Side-chain replacements in an antibody Fv directed at the ribonuclease P protein of Buchnera aphidicola

Target sequence: MNKNYFFSKKLRLLNYVDINKVYKNHSFFRIKAFQMIILSRLSYLEYPRLCINISKKYIKLSCDRNRIKRLVRESFRKLQYDLIKMDYIILFTSNISNISNIILNRNLGNLWNYYVFPNY

Starting Fv, heavy and light variable domains: VH: QVQLQQSAAELARPGASVKMSCKASGYTFTDFWIHWVKQRPGQGLEWIGYIAPQFGYTEYNQNFKDKTTLTADKSSSTAYMQLNSLTSEDSAVYYCARVGPGVGLYYWGQGTLVTVSA VL: DIVLTQSPASLAVSLGQRATISCRASESLYKRDRNFLNWFQQTPGQPPKLLIYGGTNLASGVPARFSGSGSGTDFSLNIHPMEEDDTAMYFCQQTKSKPMTFGGGTKLEIK

Predicted starting complex, target first:
């Protein structure tokens, strides 16, 4: 089958109940690095899903939040067939708006690698 | 000084089950997955599957899905593999292994020999 | 499953000479700007030892006389100069797709 790498609607973790399950049951595989946290939980779906939680407390400008969201989605969609099939929430623990796209992409790649075959 | 220490050799009869262990030290056990690999005498290597110890998440090579059960005990930093319904085809050395991040399966246990004889 | 075909099955090389072992994959192992091909050495009674990862990268603690080359479907492991301790079985492994698979092995010994 031809694989597409779009960030399609099915990859979006939007359901409040499912999001809450990831937060409350503590992630299967919690990683903290590069001022980011990945929470994850088995969903038993055949594809991964992503929720991006950027606090206005840390990143105040909407253009910065939108830039960061775009970079996160880009890194996720490219790995969608290699990531463990889980529900993911990405959180930010500080203001990273000053980090360049090149550095942020590298940091996201290194962060996602904990969940990408064969690096786990 | 990452180490994977495997349990002693097993002698078993056809139809029985054996359970072997892989005790990890020198790192945070729940941060990495434990892979299992089979090697029959004079044969190549077969990947069995892995376990992520935090919540017991497993994936299996389809060839081993009905033969093996992978578990882990976080409190003892030990992964386990159980082989069921043993036949002579299950006589092999079984390794546990862990990745070095970005470099593949760098850390290996010393192996557990399973011998199945009537 | 991705099939890895190693050649030769057995190889004898004089001390100081070059040993070359080939591994061919049933499909490309190139993905996300890298090759998912590793090489292992195994001496009798020992677990496999990682030599090369990513087709060409030398693993920590491995002597520089080992090298890997190739991309996509065709890969080679080179040992130069051949030493006594290099008598072993050698396996390639792909990690691009589950299940991970290994080549059938190449027995290398001193001529």
């Amino acid at each position: 089958m031809n694989k597409n790498y779009f960030f399609s609607k099915k990859l979006r973790l939007l359901n409040y109940v499912d999001i809450n399950k990831v937060y409350k049951n503590h992630s299967f595989f919690r990683i903290k690095a590069f001022q980011m946290i990945i929470l994850s939980r088995l969903s038993y779906l055949e594809y991964p899903r992503l929720c991006i939680n950027i606090s206005k407390k840390y990143i105040k400008l909407s253009c910065d939040r939108n830039r960061i969201k775009r970079l996160v989605r880009e890194s996720f969609r490219k790995l969608q067939y290699d990531l463990i099939k889980m529900d993911y929430i990405i959180l930010f623990t500080s203001n990273i708006s000053n980090i360049s796209n090149i550095i942020l992409n590298r940091n996201l790649g290194n962060l996602w690698n904990y969940y990408v075959f064969p690096n786990y | 000084q990452v180490q994977l220490q495997q349990s002693a050799a097993e002698l078993a009869r056809p139809g029985a089950s054996v359970k072997m262990s892989c005790k990890a030290s020198g790192y945070t056990f729940t941060d990495f997955w434990i892979h299992w690999v089979k090697q029959r005498p004079g044969q190549g290597l077969e990947w069995i599957g892995y376990i992520a110890p935090q919540f017991g998440y497993t994936e299996y090579n389809q060839n081993f899905k009905d033969k093996t059960t992978l578990t882990a005990d976080k409190s003892s930093s030990t992964a386990y593999m159980q082989l069921n319904s043993l036949t002579s085809e299950d006589s092999a050395v079984y390794y546990c292994a862990r990745v070095g991040p970005g470099v593949g399966l760098y850390y290996w246990g010393q192996g557990t020999l399973v011998t199945v004889s009537a | 499953d991705i099939v890895l075909t190693q050649s030769p099955a057995s190889l004898a090389v004089s001390l100081g000479q070059r040993a070359t072992i080939s591994c061919r994959a049933s499909e490309s192992l190139y993905k996300r700007d890298r090759n998912f091909l590793n090489w292992f050495q195994q001496t009798p009674g020992q677990p496999p030892k990682l030599l090369i990862y990513g087709g060409t990268n030398l693993a920590s603690g491995v002597p520089a006389r080992f090298s890997g080359s190739g991309s996509g479907t065709d890969f080679s492991l080179n040992i130069h100069p051949m030493e006594e301790d290099d008598t072993a079985m050698y396996f390639c492994q792909q990690t691009k797709s589950k299940p991970m698979t290994f080549g059938g092995g190449t027995k290398l010994e001193i001529k």

The starting Fv sits over the target's C-terminal loop and the surface beside it. Heavy Y50 and light F36, T95, K98 and M100 gather around target F117, P118 and Y120, while heavy W33 lies against target I84 and Y120. To one side, light K31 and R32 form salt bridges with target D82, a helical residue. Elsewhere, heavy F55 and Y57 meet target S27 and L42, respectively. All structures and outcomes described here are computed, and none has been confirmed by experiment. Residues are numbered sequentially along each chain, without an antibody numbering scheme.

1. The first trial makes light T95E in CDR-L3, where the threonine rests against target P118. On this replacement, predicted binding improves over the start. The glutamate keeps the P118 contact, but the pose shifts: heavy W33 and Y50 leave target Y120, and W33 gains target F117, P118 and a backbone hydrogen bond to N119. The benefit probably comes from this reseating of the C-terminal loop. The variant becomes the running best.

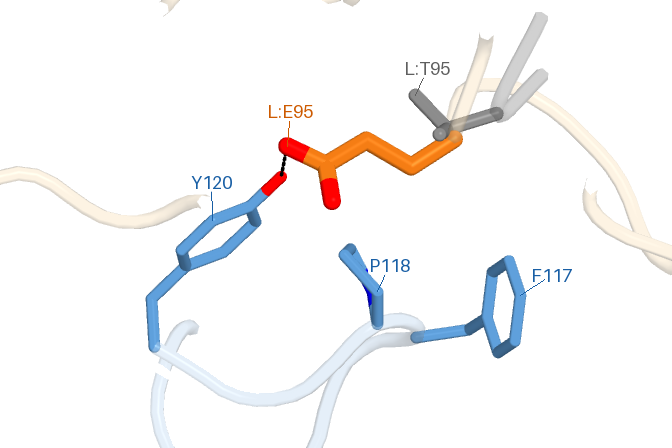
Light T95E beside target F117, P118 and Y120, with the old side chain gray, the new one orange and target residues blue. In every panel, a dashed line is a polar contact in that particular model; the discussion ignores those that don't recur across predictions.

2. Heavy D31L replaces a CDR-H1 aspartate that has no stable contact with the target. In silico, it should raise affinity greatly. The leucine lies against target F29 and Y114, while heavy H35 and V99 gain contacts with the C-terminal loop and heavy Q54 loses target F28. A nonpolar side chain plausibly suits this aromatic patch better than a carboxylate, which is costly to strip of water. L31 is carried forward.

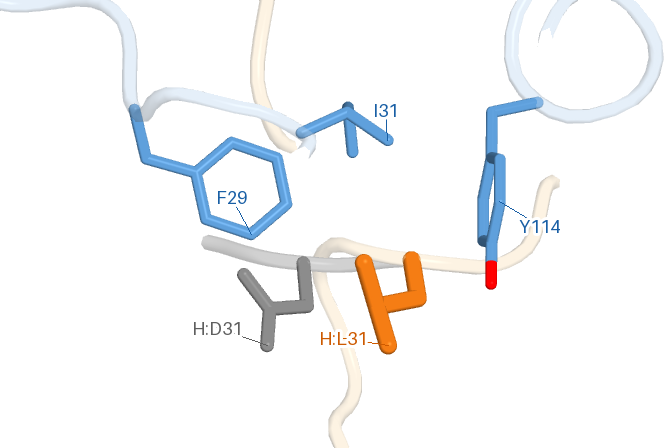
Heavy D31L with target F29, I31 and Y114.

3. Light F36Y adds a hydroxyl to a CDR-L1 ring that now touches target Y120. It likely makes the Fv a tighter binder than the running best. The tyrosine itself holds no lasting contact, although heavy Y57 gains one with target K85. The local contacts do not explain the improvement. Y36 is retained.

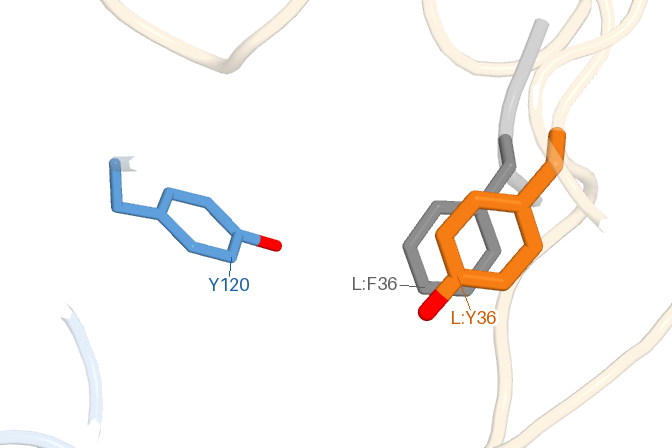
Light F36Y with target Y120.

4. This trial combines heavy L31K with light R32K/E95T. Heavy L31 touches target F29 and makes a backbone hydrogen bond to target N119; light R32 lies on target L79 and pairs with D82; light E95 meets target P118. The model indicates severely impaired binding. Heavy K31 reaches only Y114, light K32 disengages, and light T95 merely grazes F117 and P118. A new salt bridge from heavy E59 to target K85 evidently does not compensate. Several contacts weaken together, so no single replacement can be blamed, and none is kept.

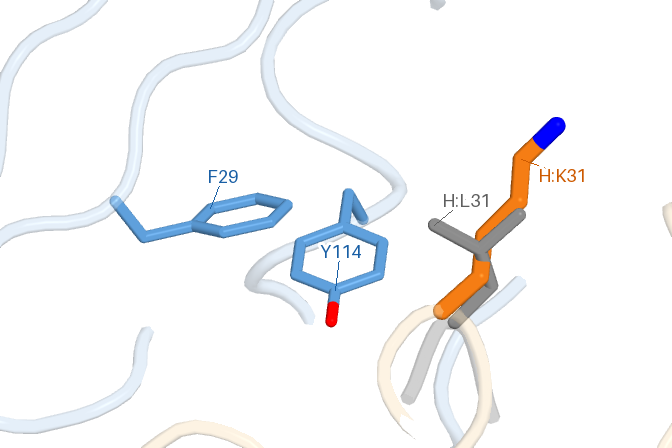
Heavy L31K with target F29 and Y114.

5. Heavy P101M alters a CDR-H3 proline that has no persistent target contact. With this replacement, predicted binding suffers. The methionine finds no partner either; light E95 gains target Y120, and heavy Y57 loses target K85. Any effect is presumably indirect, perhaps through the way the loop accommodates a long side chain. The proline stays.

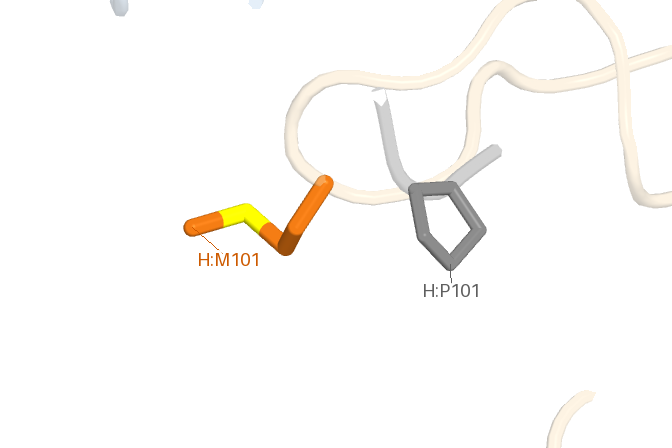
Heavy P101M, with no target residue close enough to be drawn.

6. Heavy T30F places an aromatic ring in CDR-H1, where the threonine's backbone hydrogen-bonds to target Y114. In silico, it should lower affinity sharply. The hydrogen bond disappears, the phenylalanine settles on nothing, and heavy Y57 again loses target K85. In this setting the ring seems to disturb the loop's placement without supplying a contact in return. The running best is unchanged.

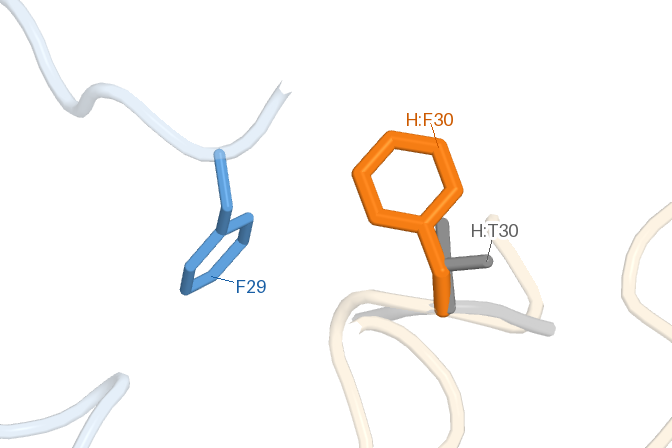
Heavy T30F with target F29.

7. Heavy T30G/F55R/V103M changes all three heavy-chain CDRs. T30 has its backbone bond to target Y114, V103 only brushes target Y120, and F55 nestles among target F29, L42, M86, Y114 and Y115. The combination likely makes the Fv a far looser binder, and the prediction yields no reliable pose from which to read new contacts. Putting a charge into the hydrophobic surroundings of F55 is a plausible cause, but the trial does not isolate it. The variant is discarded.

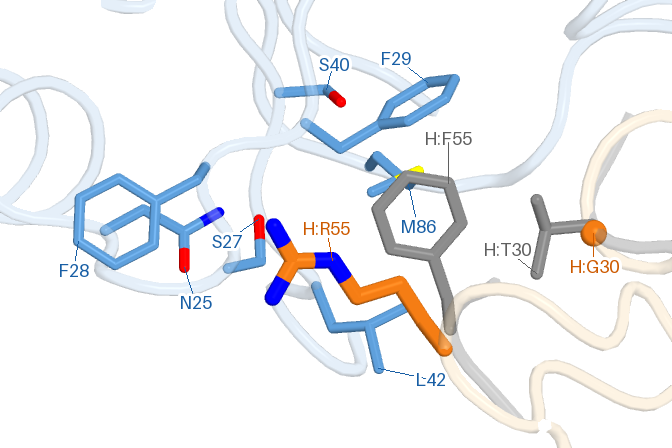
Heavy F55R and T30G laid onto the earlier design's pose, with target residues including F28, F29, L42 and M86.

8. Heavy Y57I replaces a CDR-H2 tyrosine that spans target L42, I84 and K85. The model indicates greatly impaired binding. Isoleucine keeps L42 and I84 but loses K85, and heavy F55 loses L42, although heavy F32 gains target Y114. Hydrophobicity alone appears insufficient: the longer, flat ring may be needed to reach the lysine and support the neighbouring F55. Y57 remains.

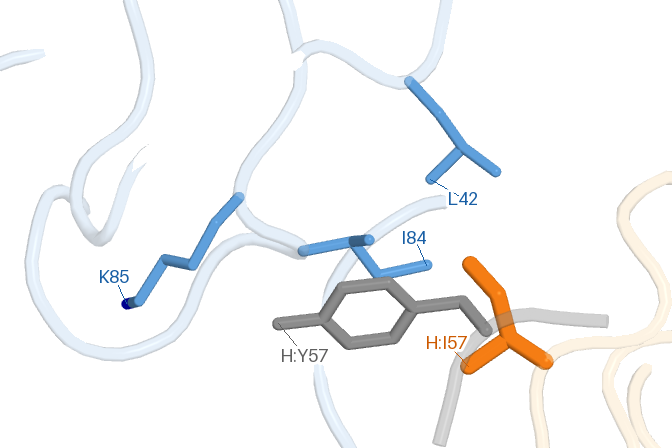
Heavy Y57I with target L42, I84 and K85.

9. The next trial is heavy T30F/Q54R/V99P. Beforehand, T30 bonds through its backbone to target Y114, Q54 touches target F29, and V99 contacts target P118 and N119. For this combination, predicted binding improves. R54 hydrogen-bonds to the backbone of target F28 and R30 and lies against F28 and I31. F30 and the framework residue heavy K74 also meet F28, and P99 rests on target Y120. Heavy E59 pairs with target K85 and light Y36 gains target P118, while heavy W33 and H35 give up some contacts with the C-terminal loop. The ring that had no partner in trial 6 now has one, which suggests that its value depends on the accompanying replacements. All three enter the running best.

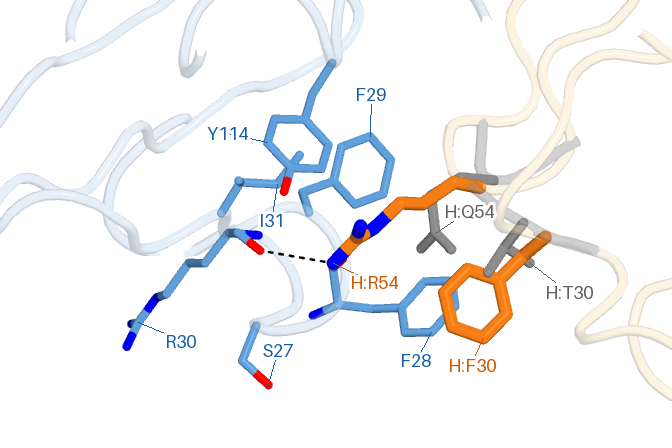
Heavy Q54R and T30F with target residues including F28, F29, R30, I31 and Y114.

10. Heavy W33Y exchanges one aromatic residue for another in CDR-H1, where the tryptophan covers target I84, Y115, V116, F117 and N119. In silico, it should lower affinity. Tyrosine retains only N119, probably because its single ring cannot cover the broad, largely nonpolar surface that the indole spans. W33 is kept.

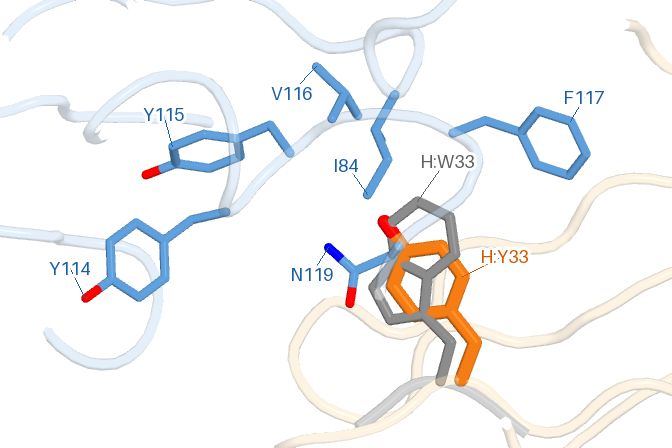
Heavy W33Y with target I84, Y114, Y115, V116, F117 and N119.

11. Heavy F30T/W33Y/R54G alters the ring on target F28, the tryptophan between target I84 and the C-terminal loop, and the arginine bonded to the backbone of target F28 and R30. It likely makes the Fv a much looser binder. T30 and G54 scarcely reach the target, and heavy Y57 and E59 both lose target K85. Y33 hydrogen-bonds to target N119 and the backbone of Y114, and other new bonds form nearby, but these apparently cannot replace the lost packing and the hold on F28. The individual costs cannot be separated here, and the running best stands.

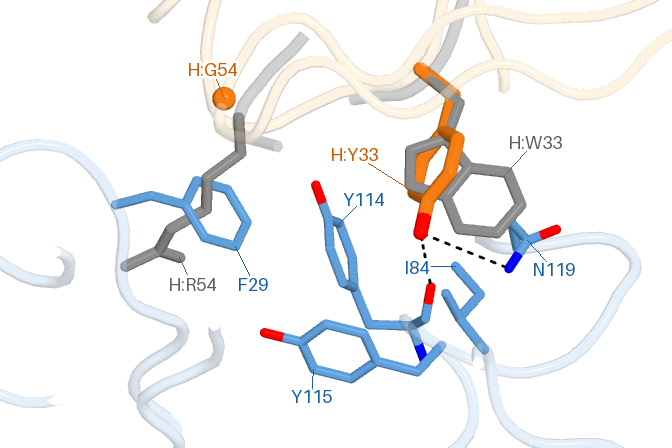
Heavy W33Y and R54G, with the old binder laid onto the new pose, beside target F29, I84, Y114, Y115 and N119.

12. Light Y36R replaces a tyrosine that now lies against target P118 and Y120. The model indicates essentially unaltered binding. Arginine keeps the P118 contact and hydrogen-bonds to Y120, so its long chain and flat, polar head seem an adequate substitute for the ring. With no clear gain, Y36 stays.

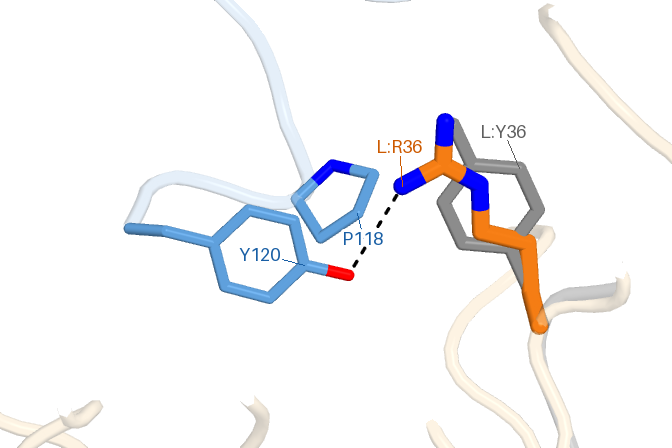
Light Y36R with target P118 and Y120.

13. Heavy R54Q alone restores the original glutamine, removing the arginine that lies along target F28 and I31 and bonds to the backbone of F28 and R30. On this reversion, predicted binding suffers badly. Glutamine touches only target F29 and makes neither backbone bond. The trial isolates R54 as essential to the advantage of the running best, probably because arginine has both the reach and the hydrogen-bond donors to engage backbone carbonyls. R54 is retained.

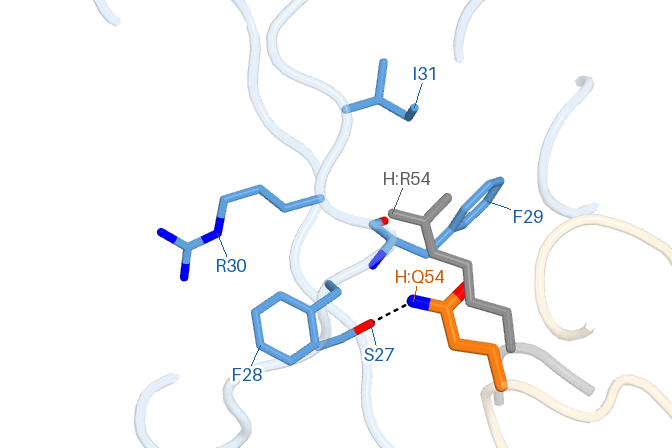
Heavy R54Q with target S27, F28, F29, R30 and I31.

14. Light R32Y replaces the CDR-L1 arginine that rests on target L79 and forms a salt bridge with target D82. In silico, it should not appreciably alter affinity. Tyrosine preserves the L79 contact and hydrogen-bonds to D82. Since the lysine in trial 4 kept the charge but neither contact, albeit alongside other replacements, fit and hydrogen bonding may matter more here than charge. The running best keeps R32.

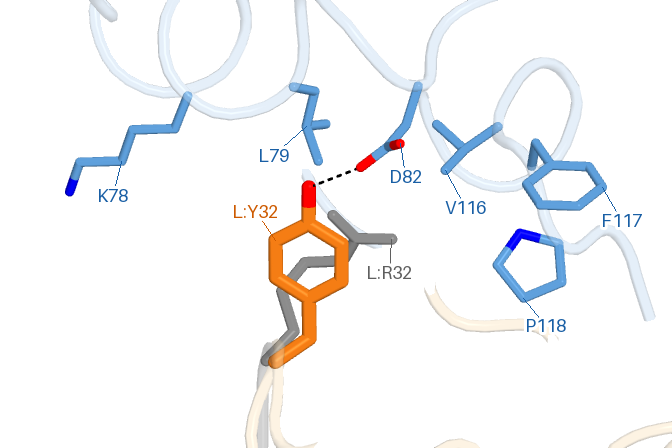
Light R32Y with target residues including K78, L79, D82 and P118.

15. Light Y36E puts an acidic side chain in place of the ring on target P118 and Y120. It likely makes the Fv a looser binder. Glutamate hydrogen-bonds to Y120 but leaves P118, and light E95 loses Y120, although heavy W33 and H35 gain contacts with the loop. Arginine also bonded to Y120, so the deficit may lie in the missing P118 contact or in a second negative charge near light E95. The replacement is not adopted.

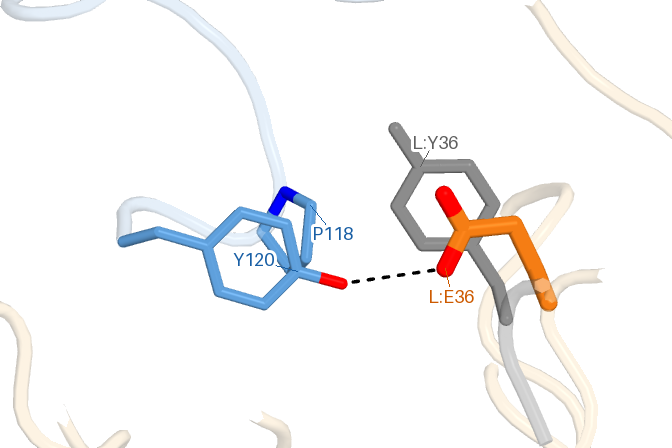
Light Y36E with target P118 and Y120.

16. Heavy P101A replaces the CDR-H3 proline, which now just grazes target Y120. The model indicates essentially unaltered binding. Alanine makes the same marginal contact. Proline's rigidity thus appears dispensable, and the cost of methionine in trial 5 may reflect its bulk, though that was in an earlier design. P101 is left in place.

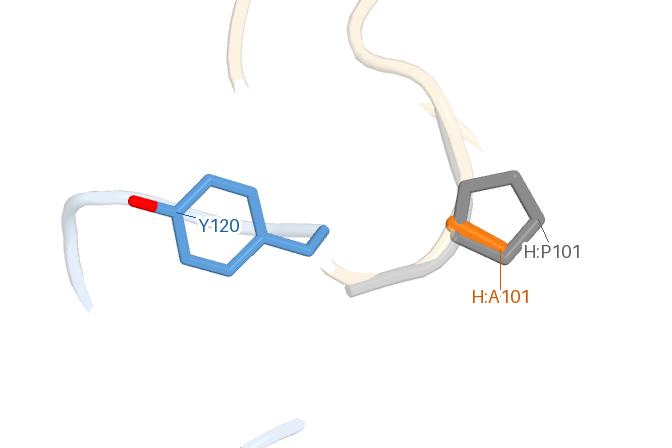
Heavy P101A with target Y120.

The best design overall comes from trial 9 and carries heavy T30F/D31L/Q54R/V99P and light F36Y/T95E. Its interface is modelled with confidence, and it is predicted to bind far better than the start.

Final Fv: VH: QVQLQQSAAELARPGASVKMSCKASGYTFFLFWIHWVKQRPGQGLEWIGYIAPRFGYTEYNQNFKDKTTLTADKSSSTAYMQLNSLTSEDSAVYYCARPGPGVGLYYWGQGTLVTVSA VL: DIVLTQSPASLAVSLGQRATISCRASESLYKRDRNYLNWFQQTPGQPPKLLIYGGTNLASGVPARFSGSGSGTDFSLNIHPMEEDDTAMYFCQQEKSKPMTFGGGTKLEIK

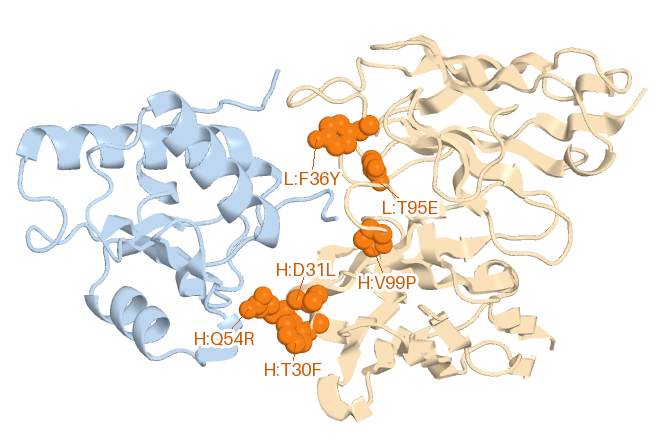
The final complex, with the target pale blue, the binder pale orange and the side chains that differ from the start as orange spheres.

Against this target, the predictions favor large aromatic side chains at the centre of the interface: tryptophan at heavy 33 over target I84 and the C-terminal loop, and tyrosine at heavy 57 across target L42, I84 and K85. Heavy F55 fills the hydrophobic surface at target F29, M86 and Y115, though it is never varied alone. At the edge, they favor arginine at heavy 54 against the backbone of target F28 and R30, with phenylalanine at heavy 30 only in the company of R54 and P99. Leucine is preferred to aspartate at heavy 31, although it has no steady contact in the final model.

On the light chain, the predictions favor glutamate at 95 and tyrosine or arginine at 36, around target P118 and Y120, and either arginine or tyrosine at 32, against target L79 and D82. They argue against smaller side chains at heavy 33, 54 and 57, an acid at light 36, and methionine at heavy 101, where proline and alanine serve about equally.